Antibody variants against a DUF2958 domain-containing protein from Campylobacterota

Target sequence: MSKLIPQTLRSNIPDLCETEGSTNPLCHVKLFTPDSNWTWFIIEFSKADAKTCYGYVQGMDSELGYFTLEELESIHGPLGLAIERDISFTPTPLAQIKKDEHESR

Starting antibody Fv, numbered sequentially along each chain: VH: EVQLVQSGAEVKKPGESLKISCKGSGYISRDSFFGWVRQMPGKGLEWMGDILPLASVTYYSEKFKVQVTISADKSISTAYLQWSSLKASDTAMYYCARIEDRRKRMYLYWGQGTLVTVSS VL: DIVMTQTPLSLSVTPGQPASISCRSSQSLLLNDGKNVLHWYLQKPGQSPQLLIYEASNRYEGVPDRFSGSGSGTDFTLKISRVEAEDVGVYYCMQSTGRLRTFGQGTKVEIK

In silico complex, binder last:
């Protein structure tokens, strides 16, 4: 059972493909590497398998795509640190995430 | 170039099981869904379901969800359509197709089809 | 479950003349991003389906400009400005507004 998305948050996250018609979907969860510069913003979470996410991934490049909690749990950064959830993150529109990214570059 | 190559034609009897395949070649994004579409002889196209191979997440047409199993092996870029017990009414052409990008929500690439004939 | 209805189901056209195919959906296919998730496919005799028009009005790469799509919401039209022998086949509309997809019944186009 992954702790990266607490059970209390899961019901508020749209199922896979539910935001396909939305102009500017919310990012509900922010996950990050504490010892490098990768970030995952979760937009959709599969109710069917409780593992698959759709979201915005910031790393070498920034792209929307699918990823799984199992994949994230297997990732450790250069200092051996696991991925963490940003507990101060509040649901934020994707366009704002992209705007903030552009301004920090 | 992306190509979808389906397994060959099948002749089966009622009650037998069957698993047909659709293998993608070329660069295939792990984010891409495969779909299965049925065409009964002389009839139109019927959507059966889609699968995301990354996580084996499937979406079925209500008509087909208890009749077939859709699965995938992401390591070889292959999707499958499977029956546990074939019926004569399963005689049809079965196409696989691929959604390149979920934003466009369309089947862009199609396999050549697999003819399944079920008769006594 | 969205029902897609095509009219006519069969069309016999003199070469060089226009053809028009209607597709109606039981629900609006217009999403919040302003796109109509309605696509047109052609299945030529003995072949797999091929994409012609995506999102109601966009011609796919390599499709001749005599094919055009129009419409929004629940009513859509595919037009062929001058039908050629190679255009013979069955035309299908398909909606994909969510996780489910639905084809119309098909419109068979023949040359008379």
């Amino acid at each position: 059972m992954s702790k990266l998305i607490p059970q209390t948050l899961r019901s508020n996250i749209p199922d896979l493909c539910e935001t396909e018609g939305s102009t500017n979907p919310l990012c509900h969860v922010k996950l990050f590497t504490p010892d490098s510069n990768w970030t995952w913003f979760i937009i959709e979470f599969s109710k069917a398998d409780a593992k698959t996410c759709y979201g915005y991934v910031q790393g070498m490049d920034s792209e929307l795509g699918y990823f799984t909690l199992e994949e994230l749990e297997s990732i450790h950064g250069p200092l051996g640190l696991a991925i963490e959830r940003d507990i101060s993150f509040t649901p934020t529109p994707l366009a704002q995430i992209k705007k903030d990214e552009h301004e920090s570059r | 170039e992306v190509q979808l190559v389906q397994s060959g034609a099948e002749v089966k009897k009622p009650g037998e099981s069957l698993k047909i395949s659709c293998k993608g070649s070329g660069y295939i994004s792990r984010d891409s869904f495969f779909g299965w579409v049925r065409q009964m002889p002389g009839k139109g196209l019927e959507w059966m379901g889609d699968i995301l191979p990354l996580a084996s997440v499937t979406y079925y047409s209500e008509k087909f969800k208890v009749q077939v199993t859709i699965s995938a092996d992401k390591s070889i870029s292959t999707a499958y359509l499977q029956w546990s017990s074939l019926k004569a009414s399963d005689t049809a052409m079965y196409y696989c197709a691929r959604i390149e990008d979920r934003r466009k929500r369309m089947y862009l690439y199609w396999g050549q089809g697999t003819l399944v004939t079920v008769s006594s | 479950d969205i029902v897609m209805t095509q009219t006519p189901l069969s069309l016999s056209v003199t070469p060089g003349q226009p053809a028009s195919i209607s597709c109606r959906s039981s629900q609006s296919l217009l999403l919040n991003d302003g796109k109509n998730v309605l696509h047109w496919y052609l299945q030529k005799p003995g072949q797999s389906p091929q994409l012609l028009i995506y999102e109601a009005s966009n011609r796919y790469e390599g499709v001749p400009d005599r094919f055009s799509g129009s419409g929004s919401g629940t009513d859509f039209t595919l037009k062929i400005s001058r039908v050629e022998a190679e255009d013979v086949g069955v035309y299908y509309c398909m909606q994909s507004t969510g996780r489910l997809r639905t084809f119309g019944q098909g419109t068979k186009v023949e040359i008379k």

All structures and outcomes described here were predicted by computation, and none was verified by measurement.

Step 1. The predicted effect of heavy-chain D31E + light-chain L31H was weaker engagement than in the starting design, the first incumbent. Heavy-chain Asp31 had rested against target Gly65 and Tyr66, hydrogen-bonding to the latter's backbone, while light-chain Leu31 had lain against target Gly21. The variant could not be placed reliably on the target, and neither change could be blamed separately.

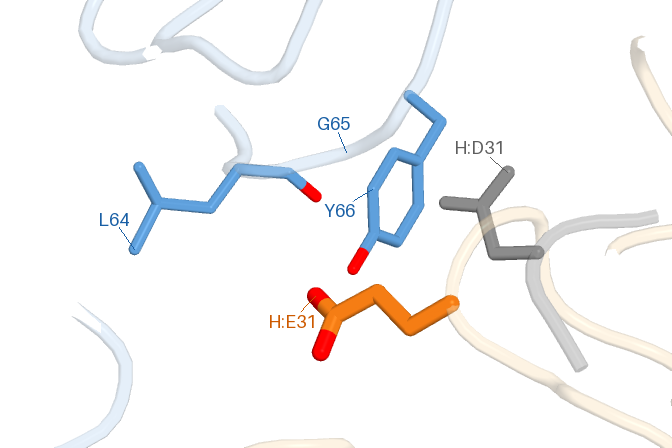
Heavy-chain D31E, with the old side chain gray, the new one orange, and target Leu64, Gly65 and Tyr66 blue. The close-ups each come from a single predicted structure, whose polar contacts are dashed; the discussion ignores those that don't recur across predictions.

Step 2. In the light-chain N32S + D33H variant, the modelled interaction was weakened. Light-chain Asn32 and Asp33 had each formed a backbone-to-backbone hydrogen bond with target Gly21. Side chains can affect such bonds indirectly by shaping a loop, but no dependable complex emerged to show whether that happened.

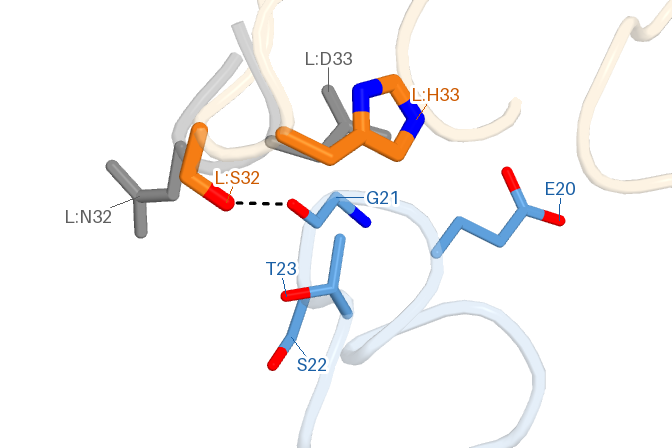
Light-chain N32S + D33H beside target Glu20 through Thr23.

Step 3. Light-chain D33K was a probable impairment to predicted binding, and again left the binding geometry uncertain. It reversed a charge and lengthened the side chain, but the old bond to target Gly21 had used only backbone atoms, so the contacts did not explain the loss.

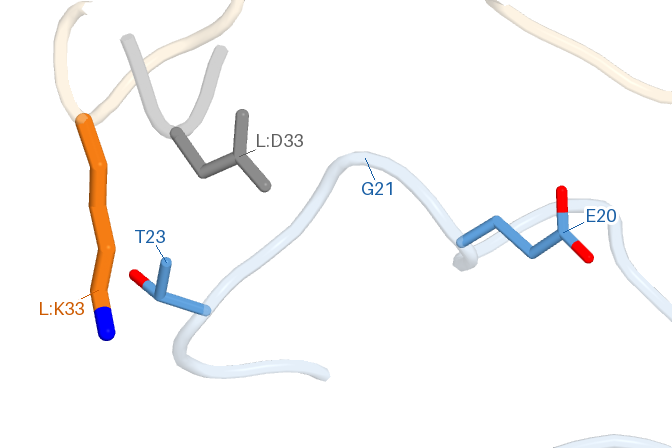
Light-chain D33K beside target Glu20, Gly21 and Thr23.

Step 4. Introducing heavy-chain Y59G + light-chain N32S gave no real shift in predicted binding, and the incumbent stayed. Heavy-chain Tyr59 had only grazed target Leu16, and glycine made no lasting contact. Light-chain residue 32 switched its hydrogen bond from target Gly21 to Thr23, and its neighbours Leu31 and Asp33 also released Gly21. Light-chain Arg101 replaced heavy-chain Arg105 in a salt bridge with target Glu20, so gains may have balanced losses.

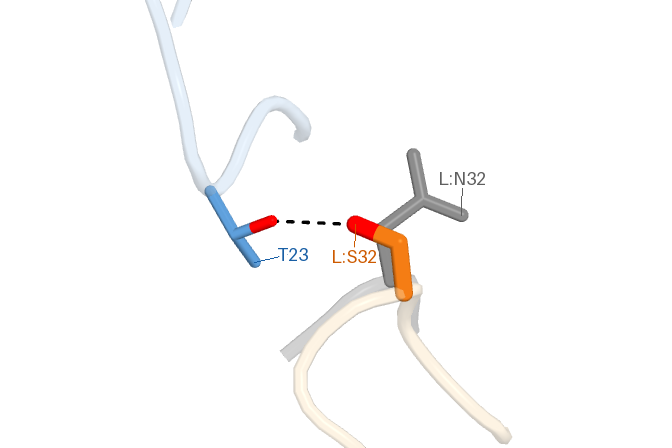
Light-chain N32S near target Thr23, with the old binder laid onto the new pose.

Step 5. When heavy-chain A55N was introduced into the incumbent, predicted binding weakened. Alanine's methyl group had fitted against target Thr52, whereas asparagine yielded no trustworthy pose. Its larger amide may have been too bulky for the space.

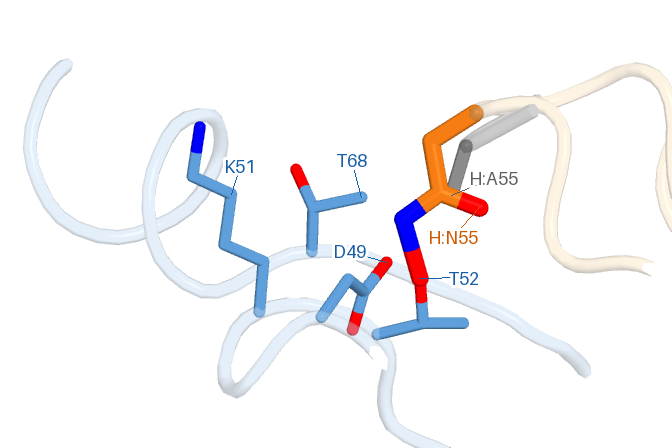
Heavy-chain A55N among target Asp49, Lys51, Thr52 and Thr68.

Step 6. The computed effect of heavy-chain D31Q was reduced engagement. Glutamine is longer than aspartate and uncharged, and either difference might have disturbed the fit against target Gly65 and Tyr66. The modelled complex was too uncertain to distinguish these explanations.

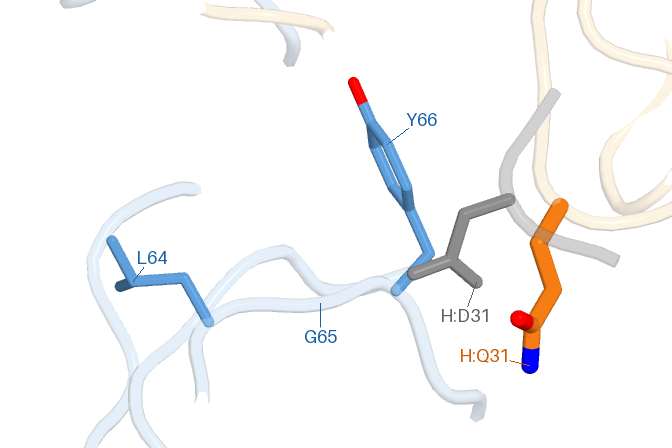
Heavy-chain D31Q beside target Leu64, Gly65 and Tyr66.

Step 7. In the heavy-chain A55S variant, the predicted interaction was greatly strengthened, and it became the incumbent. Serine kept alanine's packing against target Thr52 and added a hydrogen bond to it. Nearby, heavy-chain Val57 moved from target Leu16 to Thr52, and heavy-chain Tyr59 settled against Leu16. A small hydroxyl apparently supplied a polar partner where asparagine had been too large.

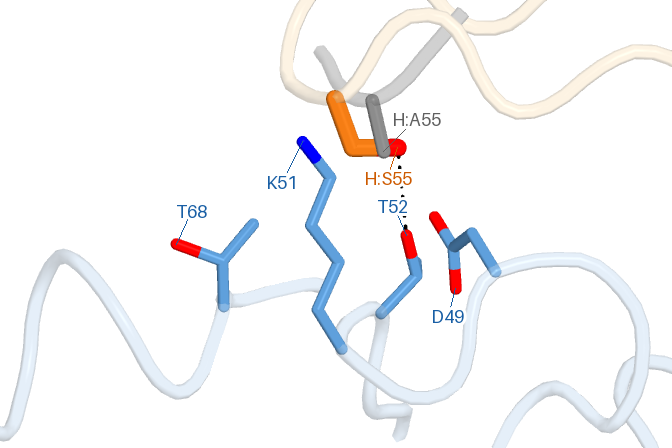
Heavy-chain A55S among target Asp49, Lys51, Thr52 and Thr68.

Step 8. Heavy-chain R105Y was a probable impairment in the model. Arginine had held target Glu20 through packing, a salt bridge and a hydrogen bond to its backbone; tyrosine merely lay against target Cys17 and Glu20. Heavy-chain Arg30 and Asp31 also lost their bonds to the target Tyr66 backbone. Aromatic packing seemed a poor substitute for charge pairing.

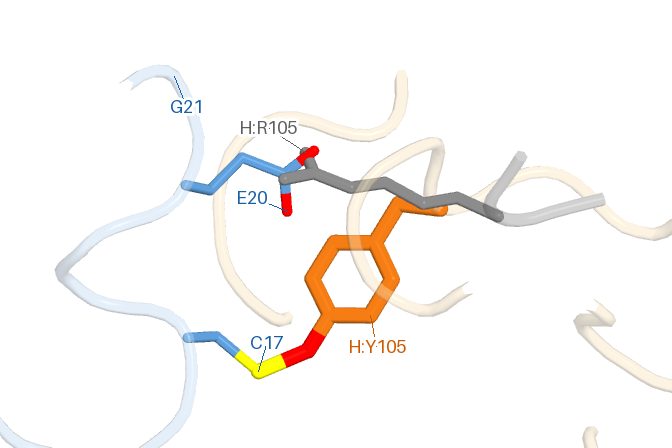
Heavy-chain R105Y beside target Cys17, Glu20 and Gly21.

Step 9. Introducing heavy-chain D31T brought a decline in predicted binding. Threonine still touched target Tyr66 but lost the hydrogen bond to its backbone and the packing against Gly65. Since glutamine had also fared worse, the position appeared to need aspartate's particular shape and chemistry, beyond simple polarity.

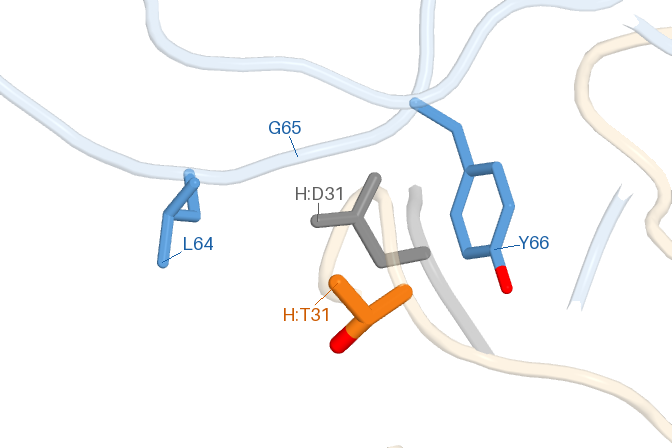
Heavy-chain D31T beside target Leu64, Gly65 and Tyr66.

Step 10. When heavy-chain R102Y + R105N was introduced, modelled binding weakened. Tyr102 kept arginine's packing against target Tyr54 and Tyr66 and reached Cys17, but replaced the salt bridge to target Glu44 with a hydrogen bond. Heavy-chain Asn105 likewise offered target Glu20 only a hydrogen bond. Removing two positive charges from beside acidic residues probably outweighed the added packing, although their separate costs were unresolved.

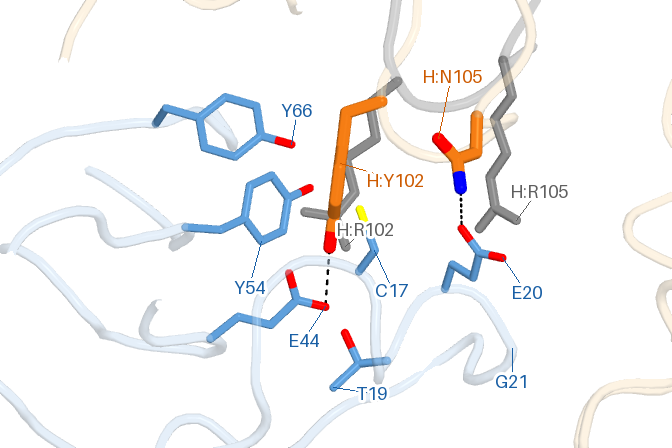
Heavy-chain R102Y + R105N with target Cys17, Glu20, Glu44, Tyr54 and Tyr66.

Step 11. Light-chain G98L was probably neutral for predicted binding and was not kept. Glycine had skimmed target Cys17 and Glu20, and leucine added only a glancing contact with Glu18. Heavy-chain Val57 left target Thr52, and heavy-chain Arg105 lost its bond to the target Glu20 backbone, at no evident net cost.

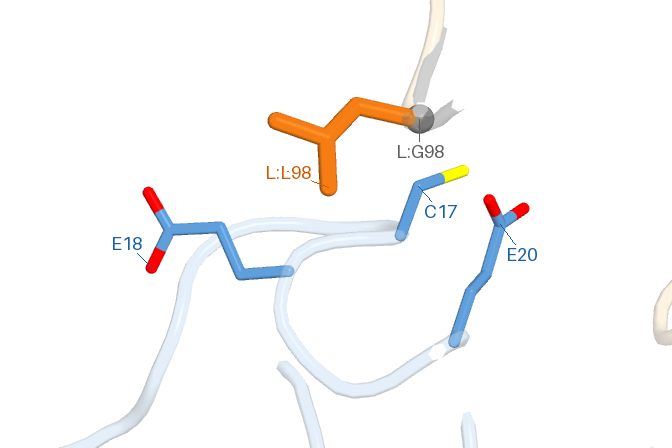
Light-chain G98L near target Cys17, Glu18 and Glu20.

Step 12. The predicted effect of heavy-chain L54F + light-chain R99F was reduced engagement. Heavy-chain residue 54 shifted from target Tyr66 to Phe67 and Thr68. Light-chain Phe99 still lay against target Leu16 and Cys17, but its ring could not reproduce arginine's hydrogen bond to the Leu16 backbone. Either change could have been responsible.

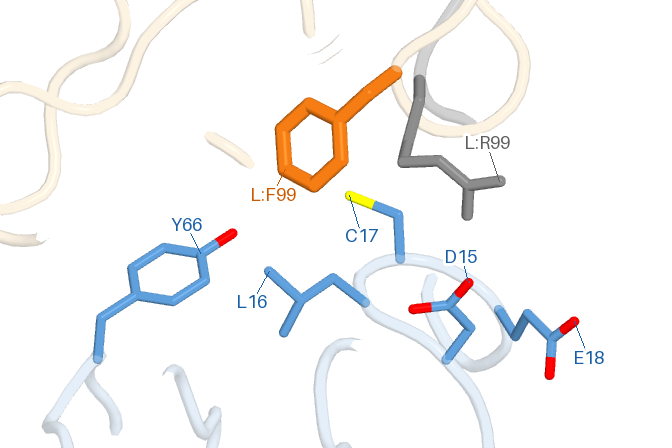
Light-chain R99F with target Asp15 through Glu18 and Tyr66.

Step 13. In the heavy-chain D31E + S55G variant, the computed interaction was greatly weakened. Glu31 kept the negative charge and touched target Tyr66, but lost the backbone hydrogen bond and the contact with Gly65, suggesting that length mattered. Heavy-chain Gly55 gave up the hydrogen bond and close packing with target Thr52. Both losses plausibly contributed.

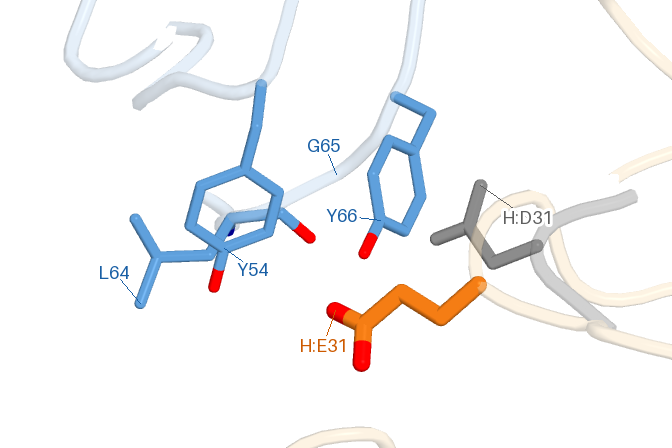
Heavy-chain D31E with target Tyr54, Leu64, Gly65 and Tyr66.

Step 14. Heavy-chain F33W was a probable improvement in predicted binding and was carried forward. Phenylalanine had packed against target Tyr66; tryptophan retained that contact, hydrogen-bonded to Tyr66 and reached target Leu16. Its larger ring and NH donor likely explained the gain, which came although heavy-chain Arg105 lost its bond to the target Glu20 backbone.

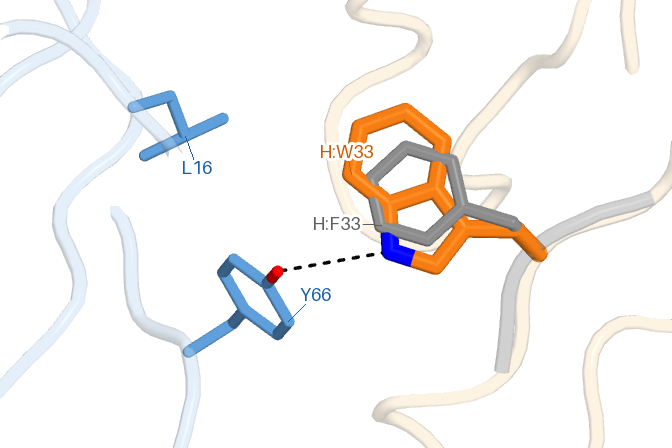
Heavy-chain F33W beside target Leu16 and Tyr66.

Step 15. Introducing heavy-chain K104E produced no appreciable shift in predicted binding, and the incumbent stayed. Neither lysine nor glutamate contacted the target consistently, which probably explained why a charge reversal was tolerated so near heavy-chain Arg102 and Arg105.

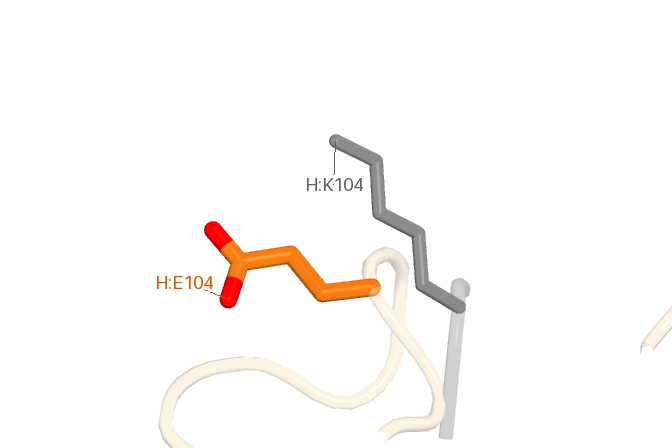
Heavy-chain K104E, with no target residue close enough to draw.

Step 16. When light-chain T97R + R99K was introduced, predicted binding improved, and both changes were kept. Arg97, like threonine before it, only brushed target Glu20. Light-chain Lys99 preserved the salt bridge to target Asp15 and packing against Cys17, but lost the bond to the Leu16 backbone. These contacts did not explain the gain. Extra positive charge near an acidic loop may have helped, but neither change was tested alone.

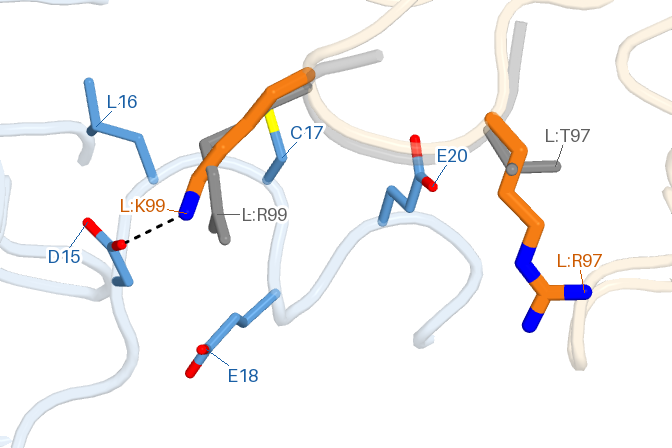
Light-chain T97R + R99K with target Asp15 through Glu18 and Glu20.

The best design overall combined heavy-chain F33W + A55S with light-chain T97R + R99K. It was predicted to bind far better than the start, with a confidently modelled interface.

Final sequence: VH: EVQLVQSGAEVKKPGESLKISCKGSGYISRDSWFGWVRQMPGKGLEWMGDILPLSSVTYYSEKFKVQVTISADKSISTAYLQWSSLKASDTAMYYCARIEDRRKRMYLYWGQGTLVTVSS VL: DIVMTQTPLSLSVTPGQPASISCRSSQSLLLNDGKNVLHWYLQKPGQSPQLLIYEASNRYEGVPDRFSGSGSGTDFTLKISRVEAEDVGVYYCMQSRGKLRTFGQGTKVEIK

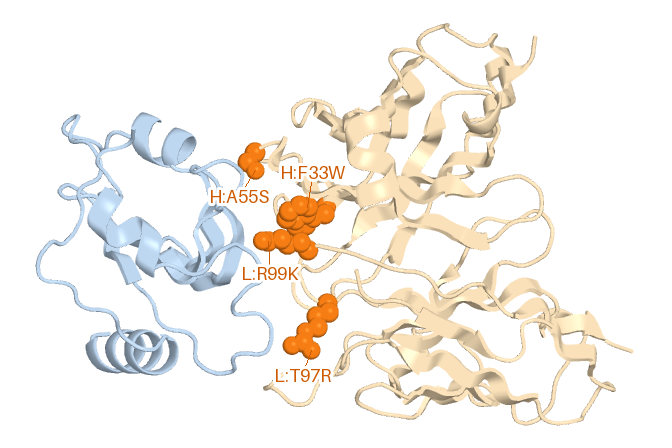
The final complex, with the target pale blue, the binder pale orange and side chains that differ from the start as orange spheres.

The predictions favored a binder that surrounded target Tyr66. On the heavy chain, this meant aspartate at 31 to bond with its backbone, tryptophan at 33 for broad aromatic packing, and support from Leu52, Leu54 and Arg102, with Arg30 also pairing with target Glu71. Target Thr52 was best served by a small hydroxyl side chain, heavy-chain Ser55, with Val57 alongside. The target's acidic loop appeared to prefer positive partners: heavy-chain Arg105 for Glu20, and light-chain Lys99, introduced together with Arg97, for Asp15. Light-chain Leu31 and Asp33 held target Gly21.

The predictions argued against glutamine or threonine at heavy-chain 31, asparagine at heavy-chain 55, tyrosine at heavy-chain 105 and lysine at light-chain 33. Glutamate at heavy-chain 31, glycine at heavy-chain 55, and aromatic rings at heavy-chain 54 and 102 or light-chain 99 were also suspect, though tested only in pairs. In general, added packing was favored where it came with a hydrogen bond, and disfavored where it displaced a salt bridge.